# Reading an antibody interface, one substitution at a time

A histidine sits among acids and arginines on a helix of bacterial diaminobutyrate--2-oxoglutarate transaminase. That helix, with a nearby strand and loop, is the site for an antibody Fv. Every structure and binding effect described here is a computed prediction; none was measured in a laboratory.

Target: MAAGLATLRFIKEQELPERARLLGERLQHRLDALADRQDCIGDVRGLGLMVGVEIVDGREQPDRLGHIPASPRLAAQIQQECLKCGLILEVGGRHSSVIRFLPPLIITEEQVDEIIDRFSEAVQAAREALSC

Starting Fv: VH: DVQLQESGPSLVKPSQTLSLTCSVTGDSITKNSWSWIRKFPGNRLEYMGYVRKKDRKFYNPSLKSRISITRDTSKNQYYLDLNSVTTEDTATYYCANRNKAYWGQGTLVTVSA VL: DIVLTQSPATLSVTPGNSVSLSCRASQSVSDELHWYQQKSHESPRLLIKYVSERASGIPSRFSGSGSGTDFTLSINSVETEDFGMYFCQQYLDWPATFGGGTKLEIK

Modelled complex:
Amino acid sequence: MAAGLATLRFIKEQELPERARLLGERLQHRLDALADRQDCIGDVRGLGLMVGVEIVDGREQPDRLGHIPASPRLAAQIQQECLKCGLILEVGGRHSSVIRFLPPLIITEEQVDEIIDRFSEAVQAAREALSC
Amino acid sequence: DVQLQESGPSLVKPSQTLSLTCSVTGDSITKNSWSWIRKFPGNRLEYMGYVRKKDRKFYNPSLKSRISITRDTSKNQYYLDLNSVTTEDTATYYCANRNKAYWGQGTLVTVSA
Amino acid sequence: DIVLTQSPATLSVTPGNSVSLSCRASQSVSDELHWYQQKSHESPRLLIKYVSERASGIPSRFSGSGSGTDFTLSINSVETEDFGMYFCQQYLDWPATFGGGTKLEIK
Repeated sequence: MAAGLATLRFIKEQELPERARLLGERLQHRLDALADRQDCIGDVRGLGLMVGVEIVDGREQPDRLGHIPASPRLAAQIQQECLKCGLILEVGGRHSSVIRFLPPLIITEEQVDEIIDRFSEAVQAAREALSC
Repeated sequence: DVQLQESGPSLVKPSQTLSLTCSVTGDSITKNSWSWIRKFPGNRLEYMGYVRKKDRKFYNPSLKSRISITRDTSKNQYYLDLNSVTTEDTATYYCANRNKAYWGQGTLVTVSA
Repeated sequence: DIVLTQSPATLSVTPGNSVSLSCRASQSVSDELHWYQQKSHESPRLLIKYVSERASGIPSRFSGSGSGTDFTLSINSVETEDFGMYFCQQYLDWPATFGGGTKLEIK
């Protein structure tokens, strides 16, 4: 009886890591696509569903290493706009300019897409609010 | 203006590694994300993968076990390695920035015994 | 993978006439649908991004429309330099994919 439950738990645990990887890749790919149209989106990185987005000042020129200055004021405004549409994200990082996504492991593809749609709208609204 | 130029062998034997270089001028390679795209005989295009500004890579799943994209920021170049090639890998290979506003001229690579 | 089906495969037109090229996606690609032109012996050239936004330097005779799964590239008053291959491409879902192309040729 214990062996059967351990086997079922093992199968379930194997599916959850692969699911997190696939959905995390979807989330990161969608954020990369957003970065193509929004120059305030800098680095996108993540491991599984733990994904971070650096917010930068898109008006500044990159330095010799390709770094664009962080924009903590815009990151904070984006967080505020996200909250208005029901999306709760953390802001952190060295310069308080990294927006962190940490959706639950049971999230669906449709929910990942909705998160990105709301985030995209929040970014646009935040840029309009700060005239940047 | 940003320019991209592919270089590498035009003929590769089956089972070998296809290695190509994309040289970028007019901008720093660290400013953008960079991709490899190939066009097979018969005009079918395949997006092979890309490397982000921070050296994170995304590969087409159909190639994941065989493909590697790397870069050298000091030379302002990025590279394609495709392992264990077959004649089905015969194609024209293009480098391009990820939003595809800039493309190289393309280089034909033939895989034959 | 998202399949993009372009039609017709070949389109013959007399210069001065207008044409429309179709791209149909196997599932919604939202507004992540882009169009490229490739002339003989040249690399692809971005024409239209995000369904309807012309890329820098693209003449106004090129326009795009559509949404979701059905998209159209329109060329008003085709010029001789417009003949060649046209591809649609989606970037919503990974891997990014291209359509099979439409060849625009002189009638």

Antibody residues are marked HC (heavy chain) or LC (light chain) and numbered sequentially along each chain; unmarked residues are the target's. Each candidate is compared with the baseline, the best design so far.

## 1. LC position 93

Q: Which better describes LC p.Asp93Tyr: a stronger predicted binder than the baseline, or a weaker one?

A: A stronger predicted binder, and it becomes the baseline. This CDR-L3 residue trades a salt bridge with Arg26 for packing against Arg26, Arg30 and Asp113. Elsewhere, HC Tyr50 gains a hydrogen bond to His29, and LC Glu32 a salt bridge with Arg37. A broad ring probably suits the long arginine side chains better than a small charge does.

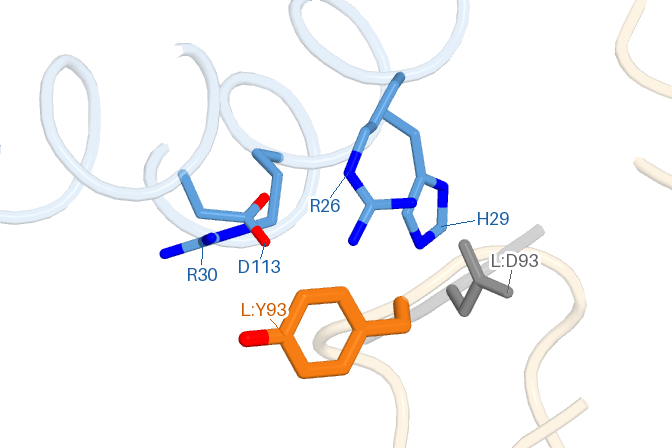
LC p.Asp93Tyr, old side chain gray and new orange, with the target's Arg26, His29, Arg30 and Asp113 in blue. Dashes in these pictures mark polar contacts in a single prediction; the description keeps to bonds found in a majority of the models.

## 2. HC position 58

Q: Is HC p.Phe58Trp predicted to bind less well than the baseline?

A: No, comparable binding is predicted, and the baseline stays. Either ring rests on Glu25 and Gln28 from CDR-H2. HC Arg56 and LC Tyr93 gain hydrogen bonds while LC Tyr91 leaves Ala33, so the larger ring seems to offer no net advantage.

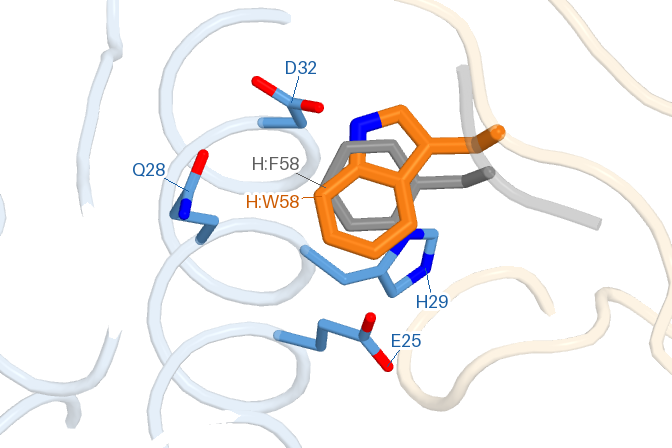
HC p.Phe58Trp beside Glu25, Gln28, His29 and Asp32.

## 3. HC position 53

Q: Which direction does predicted binding move with HC p.Lys53Arg?

A: Upward, so this is carried forward. The CDR-H2 lysine has no steady contact, whereas arginine hydrogen-bonds to the Ile41 backbone and lies against Gly42. HC Arg52 leaves Gln28 and Val44 for a salt bridge with Asp36, HC Arg56 pairs with Asp32, and HC Tyr50 settles on His29. The benefit may owe as much to this rearrangement as to the arginine's own contacts.

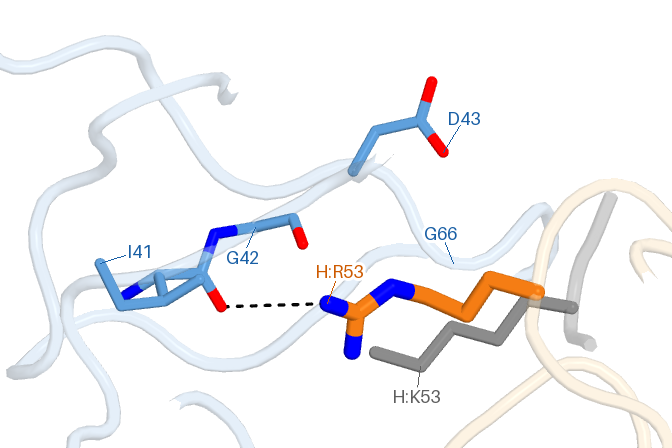
HC p.Lys53Arg near Ile41, Gly42, Asp43 and Gly66.

## 4. LC position 92

Q: Is LC p.Leu92Val expected to bind less or more avidly than the baseline?

A: Far less avidly, by prediction, and it is dropped. Both CDR-L3 side chains lean on Arg30, though neighbouring LC Tyr93 loses a hydrogen bond to Asp113. That hardly explains so large a fall; leucine's shape may help position the loop.

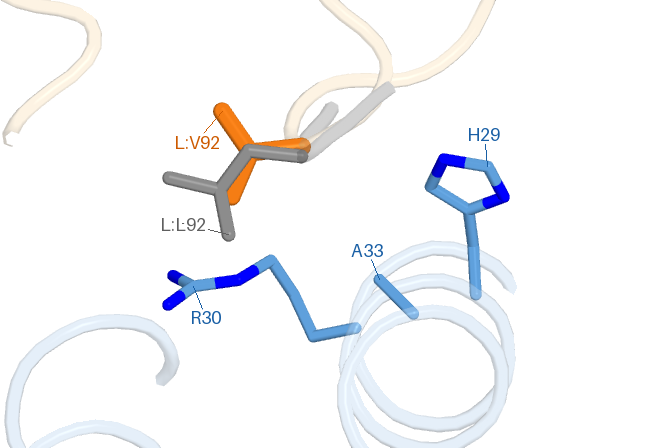
LC p.Leu92Val beside His29, Arg30 and Ala33.

## 5. HC position 98

Q: Is HC p.Arg98Pro predicted to be affinity-enhancing, affinity-reducing or affinity-neutral?

A: Affinity-enhancing in the model, and it joins the baseline. The CDR-H3 arginine's salt bridge with Asp36 disappears, and proline makes no steady contact. However, HC Asn99 gains a hydrogen bond to the Asp36 backbone. Proline restricts the chain and may hold its neighbour in a useful position.

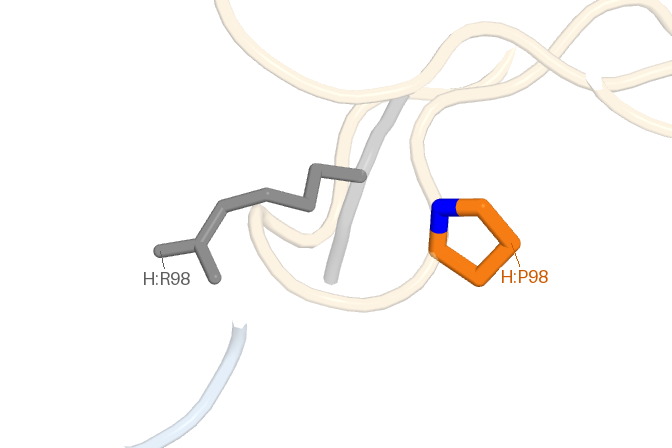
HC p.Arg98Pro, with the old binder laid onto the new pose and no target residue near enough to draw.

## 6. LC position 91

Q: Does LC p.Tyr91Phe improve or worsen predicted binding?

A: Neither; it looks neutral, and tyrosine stays. Both CDR-L3 rings cover His29 and Ala33, and the hydrogen bond to His29 survives because it comes from the antibody's backbone. The hydroxyl appears dispensable.

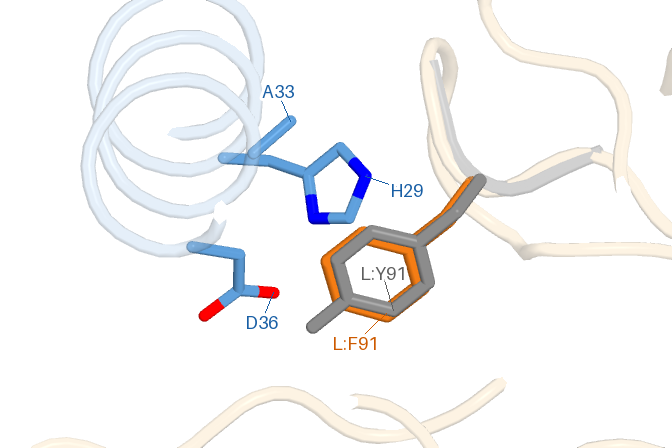
LC p.Tyr91Phe beside His29, Ala33 and Asp36.

## 7. HC position 56

Q: Does HC p.Arg56Met give a stronger or a weaker predicted binder?

A: A much weaker one in the model, so it is set aside. The CDR-H2 arginine pairs with Asp32, lies on Val44 and hydrogen-bonds to its backbone; methionine only grazes Gln28 and Gly46. HC Arg52 shifts to Gln28 and Val44, and both it and HC Asn99 lose their bonds to Asp36. A long nonpolar chain may fit this polar spot poorly.

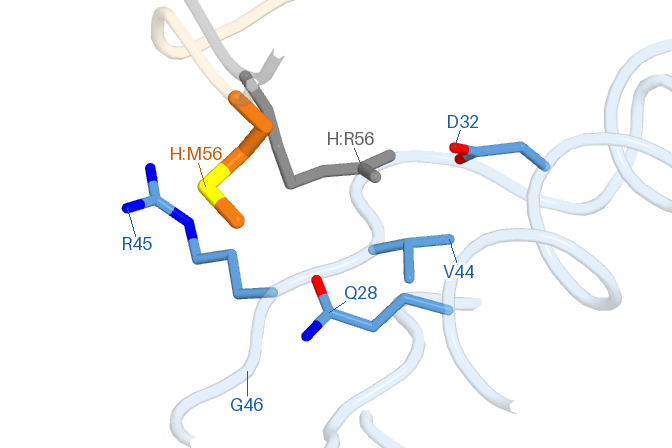
HC p.Arg56Met among Gln28, Asp32, Val44, Arg45 and Gly46.

## 8. HC position 31

Q: Is weaker binding predicted for HC p.Lys31Arg?

A: No, similar binding is expected, and the baseline is unchanged. The CDR-H1 lysine brushes Pro62, and arginine rests on it more fully. This peripheral contact seems to count for little.

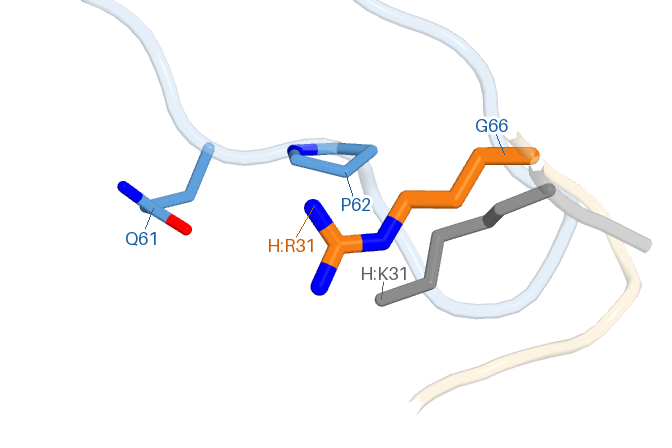
HC p.Lys31Arg near Gln61, Pro62 and Gly66.

## 9. HC position 56

Q: Which way does predicted binding move with HC p.Arg56Gly?

A: Nowhere; it stays about flat, and arginine is retained. Glycine gives up the contacts with Asp32 and Val44, and HC Arg52 and HC Asn99 again lose their bonds to Asp36. In exchange, HC Arg52 engages Gln28 and HC Thr30 hydrogen-bonds to the Arg64 backbone. Losing the charge therefore cannot alone explain the methionine result. Perhaps glycine lets the loop adjust where methionine gets in the way.

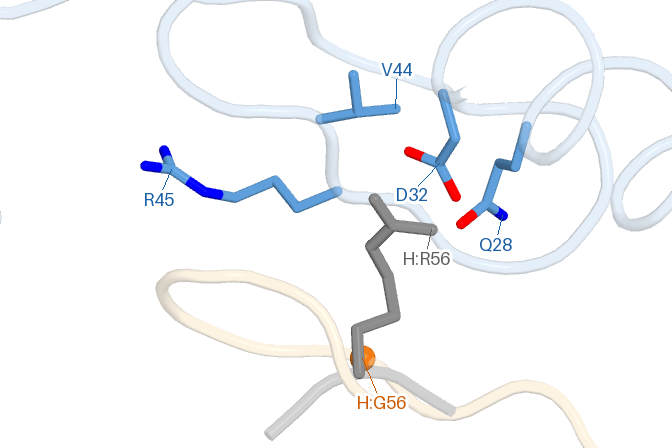
HC p.Arg56Gly near Gln28, Asp32, Val44 and Arg45.

## 10. HC position 50

Q: Is HC p.Tyr50Arg expected to bind less or more avidly?

A: Much less avidly, by prediction, and it is discarded. The CDR-H2 tyrosine packs against and hydrogen-bonds to both His29 and Asp32. With arginine, the complex cannot be placed reliably, so its contacts are unknown. A flexible charged chain probably cannot replace the ring's fit, even beside an acid.

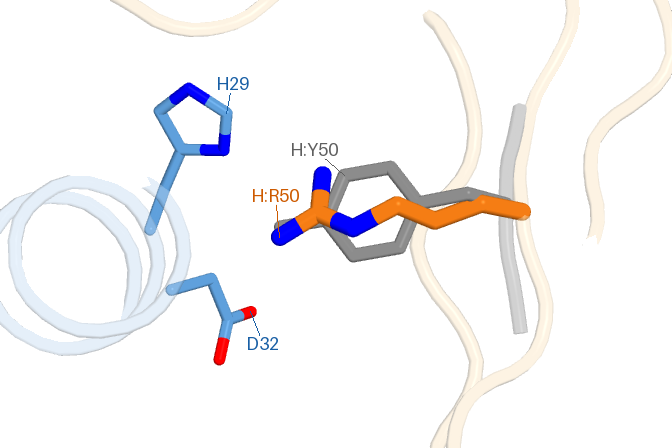
HC p.Tyr50Arg laid onto the earlier design's pose, with His29 and Asp32.

## 11. LC position 93

Q: How would you categorise the predicted effect of LC p.Tyr93Asp on affinity?

A: Strongly affinity-reducing in the model, so tyrosine stays. The salt bridge with Arg26 returns, replacing the ring's packing on Arg26, Arg30 and Asp113. HC Arg53 and HC Lys54 gain contact with Gly42 and Asp43, evidently too little to compensate. This reversal supports the reading of candidate 1.

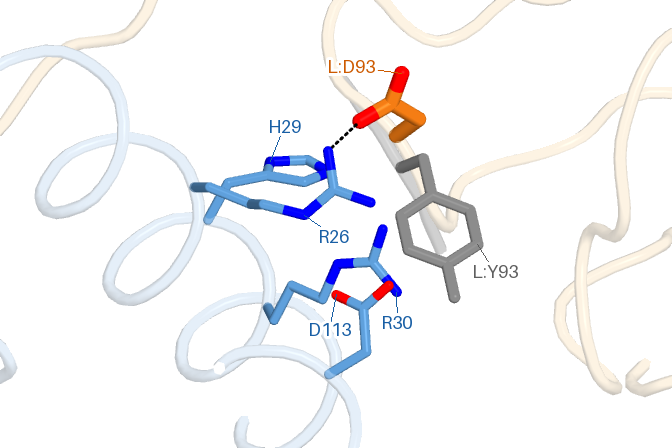
LC p.Tyr93Asp beside Arg26, His29, Arg30 and Asp113.

## 12. LC position 92

Q: Does LC p.Leu92Tyr improve or worsen predicted binding?

A: It worsens predicted binding greatly and is not kept. Tyrosine preserves the packing on Arg30 and adds hydrogen bonds to Arg30 and Asp117, but LC Tyr93 loses its hold on Arg30. The new ring may crowd out its neighbour.

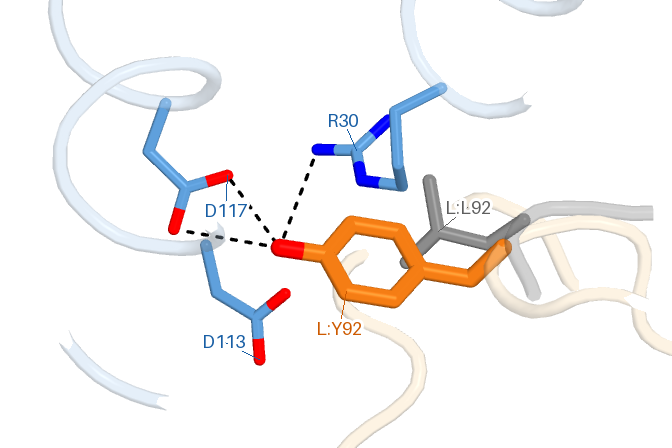
LC p.Leu92Tyr near Arg30, Asp113 and Asp117.

## 13. LC position 31

Q: Which better describes LC p.Asp31Arg: a stronger predicted binder or a weaker one?

A: A far weaker predicted binder; the baseline stands. The CDR-L1 aspartate forms a salt bridge with Arg37, while arginine finds no steady partner. HC Lys54 also ends up near the like-charged Arg45, and HC Asn99 exchanges its bond to the Asp36 backbone for one to the side chain. Reversing the charge likely turns attraction to Arg37 into repulsion.

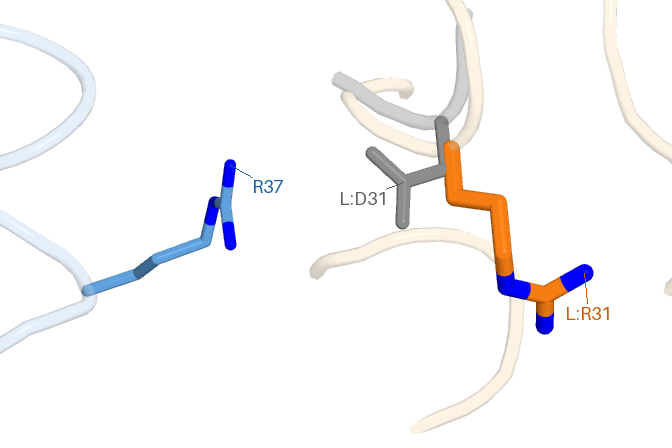
LC p.Asp31Arg with Arg37.

## 14. LC position 91

Q: Is LC p.Tyr91Val expected to bind less well?

A: Yes, much weaker binding is predicted, and it is dropped. Valine scarcely reaches His29 and Ala33, the backbone hydrogen bond to His29 goes, and HC Tyr50 no longer packs on Asp32. Since phenylalanine is tolerated, the ring appears to be what matters.

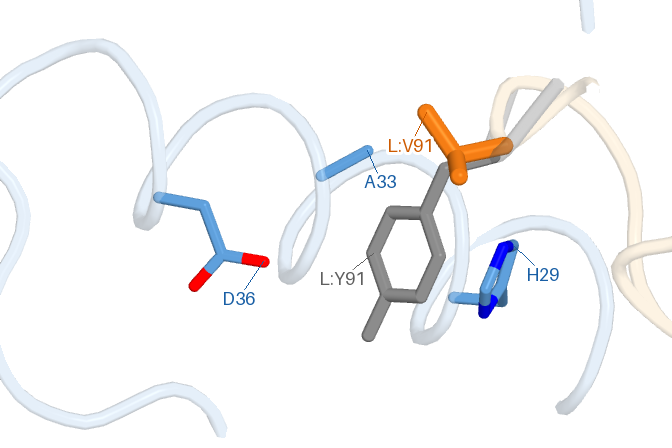
LC p.Tyr91Val beside His29, Ala33 and Asp36.

## 15. LC position 92

Q: Which direction does predicted binding move with LC p.Leu92Asp?

A: Downward, so leucine stays. Aspartate replaces packing on Arg30 with salt bridges to Arg26 and Arg30, and its backbone hydrogen-bonds to Arg26. LC Tyr93 leaves Arg30 and Asp113 for a hydrogen bond to Glu109, and HC Phe58 leaves Gln28, while HC Arg53 and HC Lys54 touch the strand. Every replacement here disturbs LC Tyr93, suggesting that leucine supports it; the salt bridges may soften this loss.

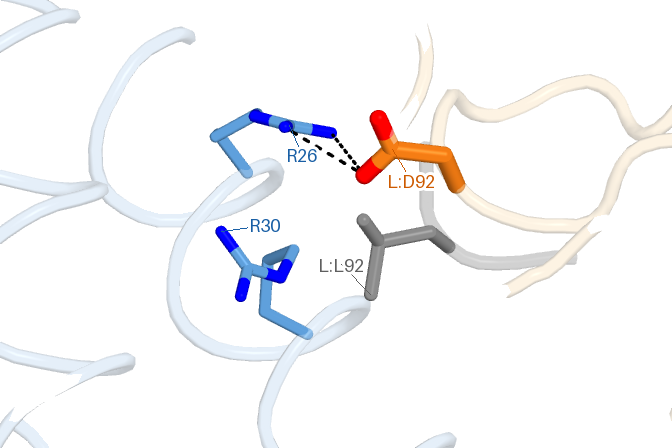
LC p.Leu92Asp with Arg26 and Arg30.

## 16. HC position 31

Q: Is HC p.Lys31Ser expected to bind less or more avidly?

A: About equally avidly, by prediction, leaving the baseline in place. Serine loses the lysine's faint touch on Pro62. With arginine also neutral, this position seems to contribute little.

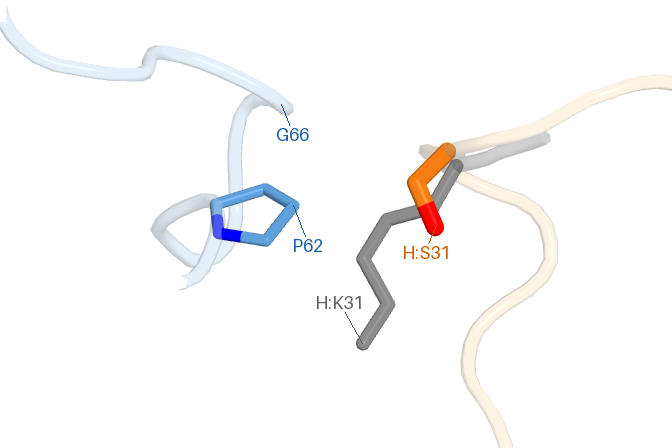
HC p.Lys31Ser near Pro62 and Gly66.

## What the predictions favor

The best design carries LC p.Asp93Tyr, HC p.Lys53Arg and HC p.Arg98Pro. It is predicted to bind far better than the start, with a confidently modelled interface.

Final Fv: VH: DVQLQESGPSLVKPSQTLSLTCSVTGDSITKNSWSWIRKFPGNRLEYMGYVRRKDRKFYNPSLKSRISITRDTSKNQYYLDLNSVTTEDTATYYCANPNKAYWGQGTLVTVSA VL: DIVLTQSPATLSVTPGNSVSLSCRASQSVSDELHWYQQKSHESPRLLIKYVSERASGIPSRFSGSGSGTDFTLSINSVETEDFGMYFCQQYLYWPATFGGGTKLEIK

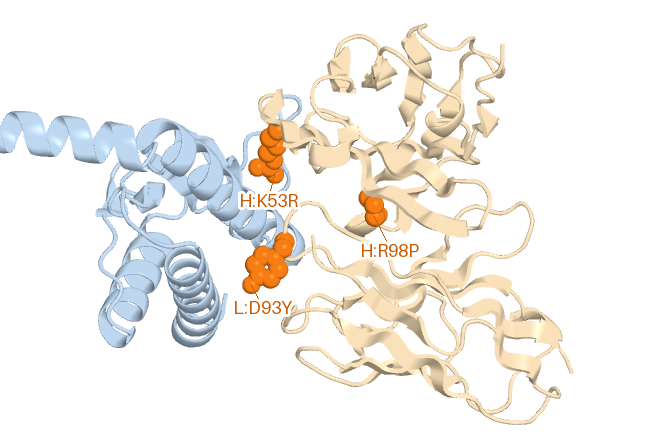
The final complex, target pale blue and binder pale orange, with side chains that differ from the start as orange spheres.

The predictions favor aromatic rings along the helix: HC Tyr50 on His29 and Asp32, tyrosine or phenylalanine at LC 91 on His29 and Ala33, and LC Tyr93 across Arg26, Arg30 and Asp113, with LC Leu92 beside it. Phenylalanine or tryptophan serves at HC 58. LC Trp94 on His29 and LC Tyr50 on Arg37 add packing but are untested.

Charges surround these rings. LC Asp31 meets Arg37, and HC Arg52, also untested, meets Asp32 and Asp36. HC Arg56 pairs with Asp32, although glycine does about as well. HC Arg53 and HC Pro98 lack steady contacts in the final model and may help by arranging neighbours such as HC Arg52 and HC Asn99. HC 31 is permissive.

The predictions argue against arginine at HC 50 or LC 31, methionine at HC 56, valine at LC 91, and valine, tyrosine or aspartate at LC 92. More broadly, they discourage trading the packing at LC 92 and LC 93 for salt bridges, however inviting the target's arginines look.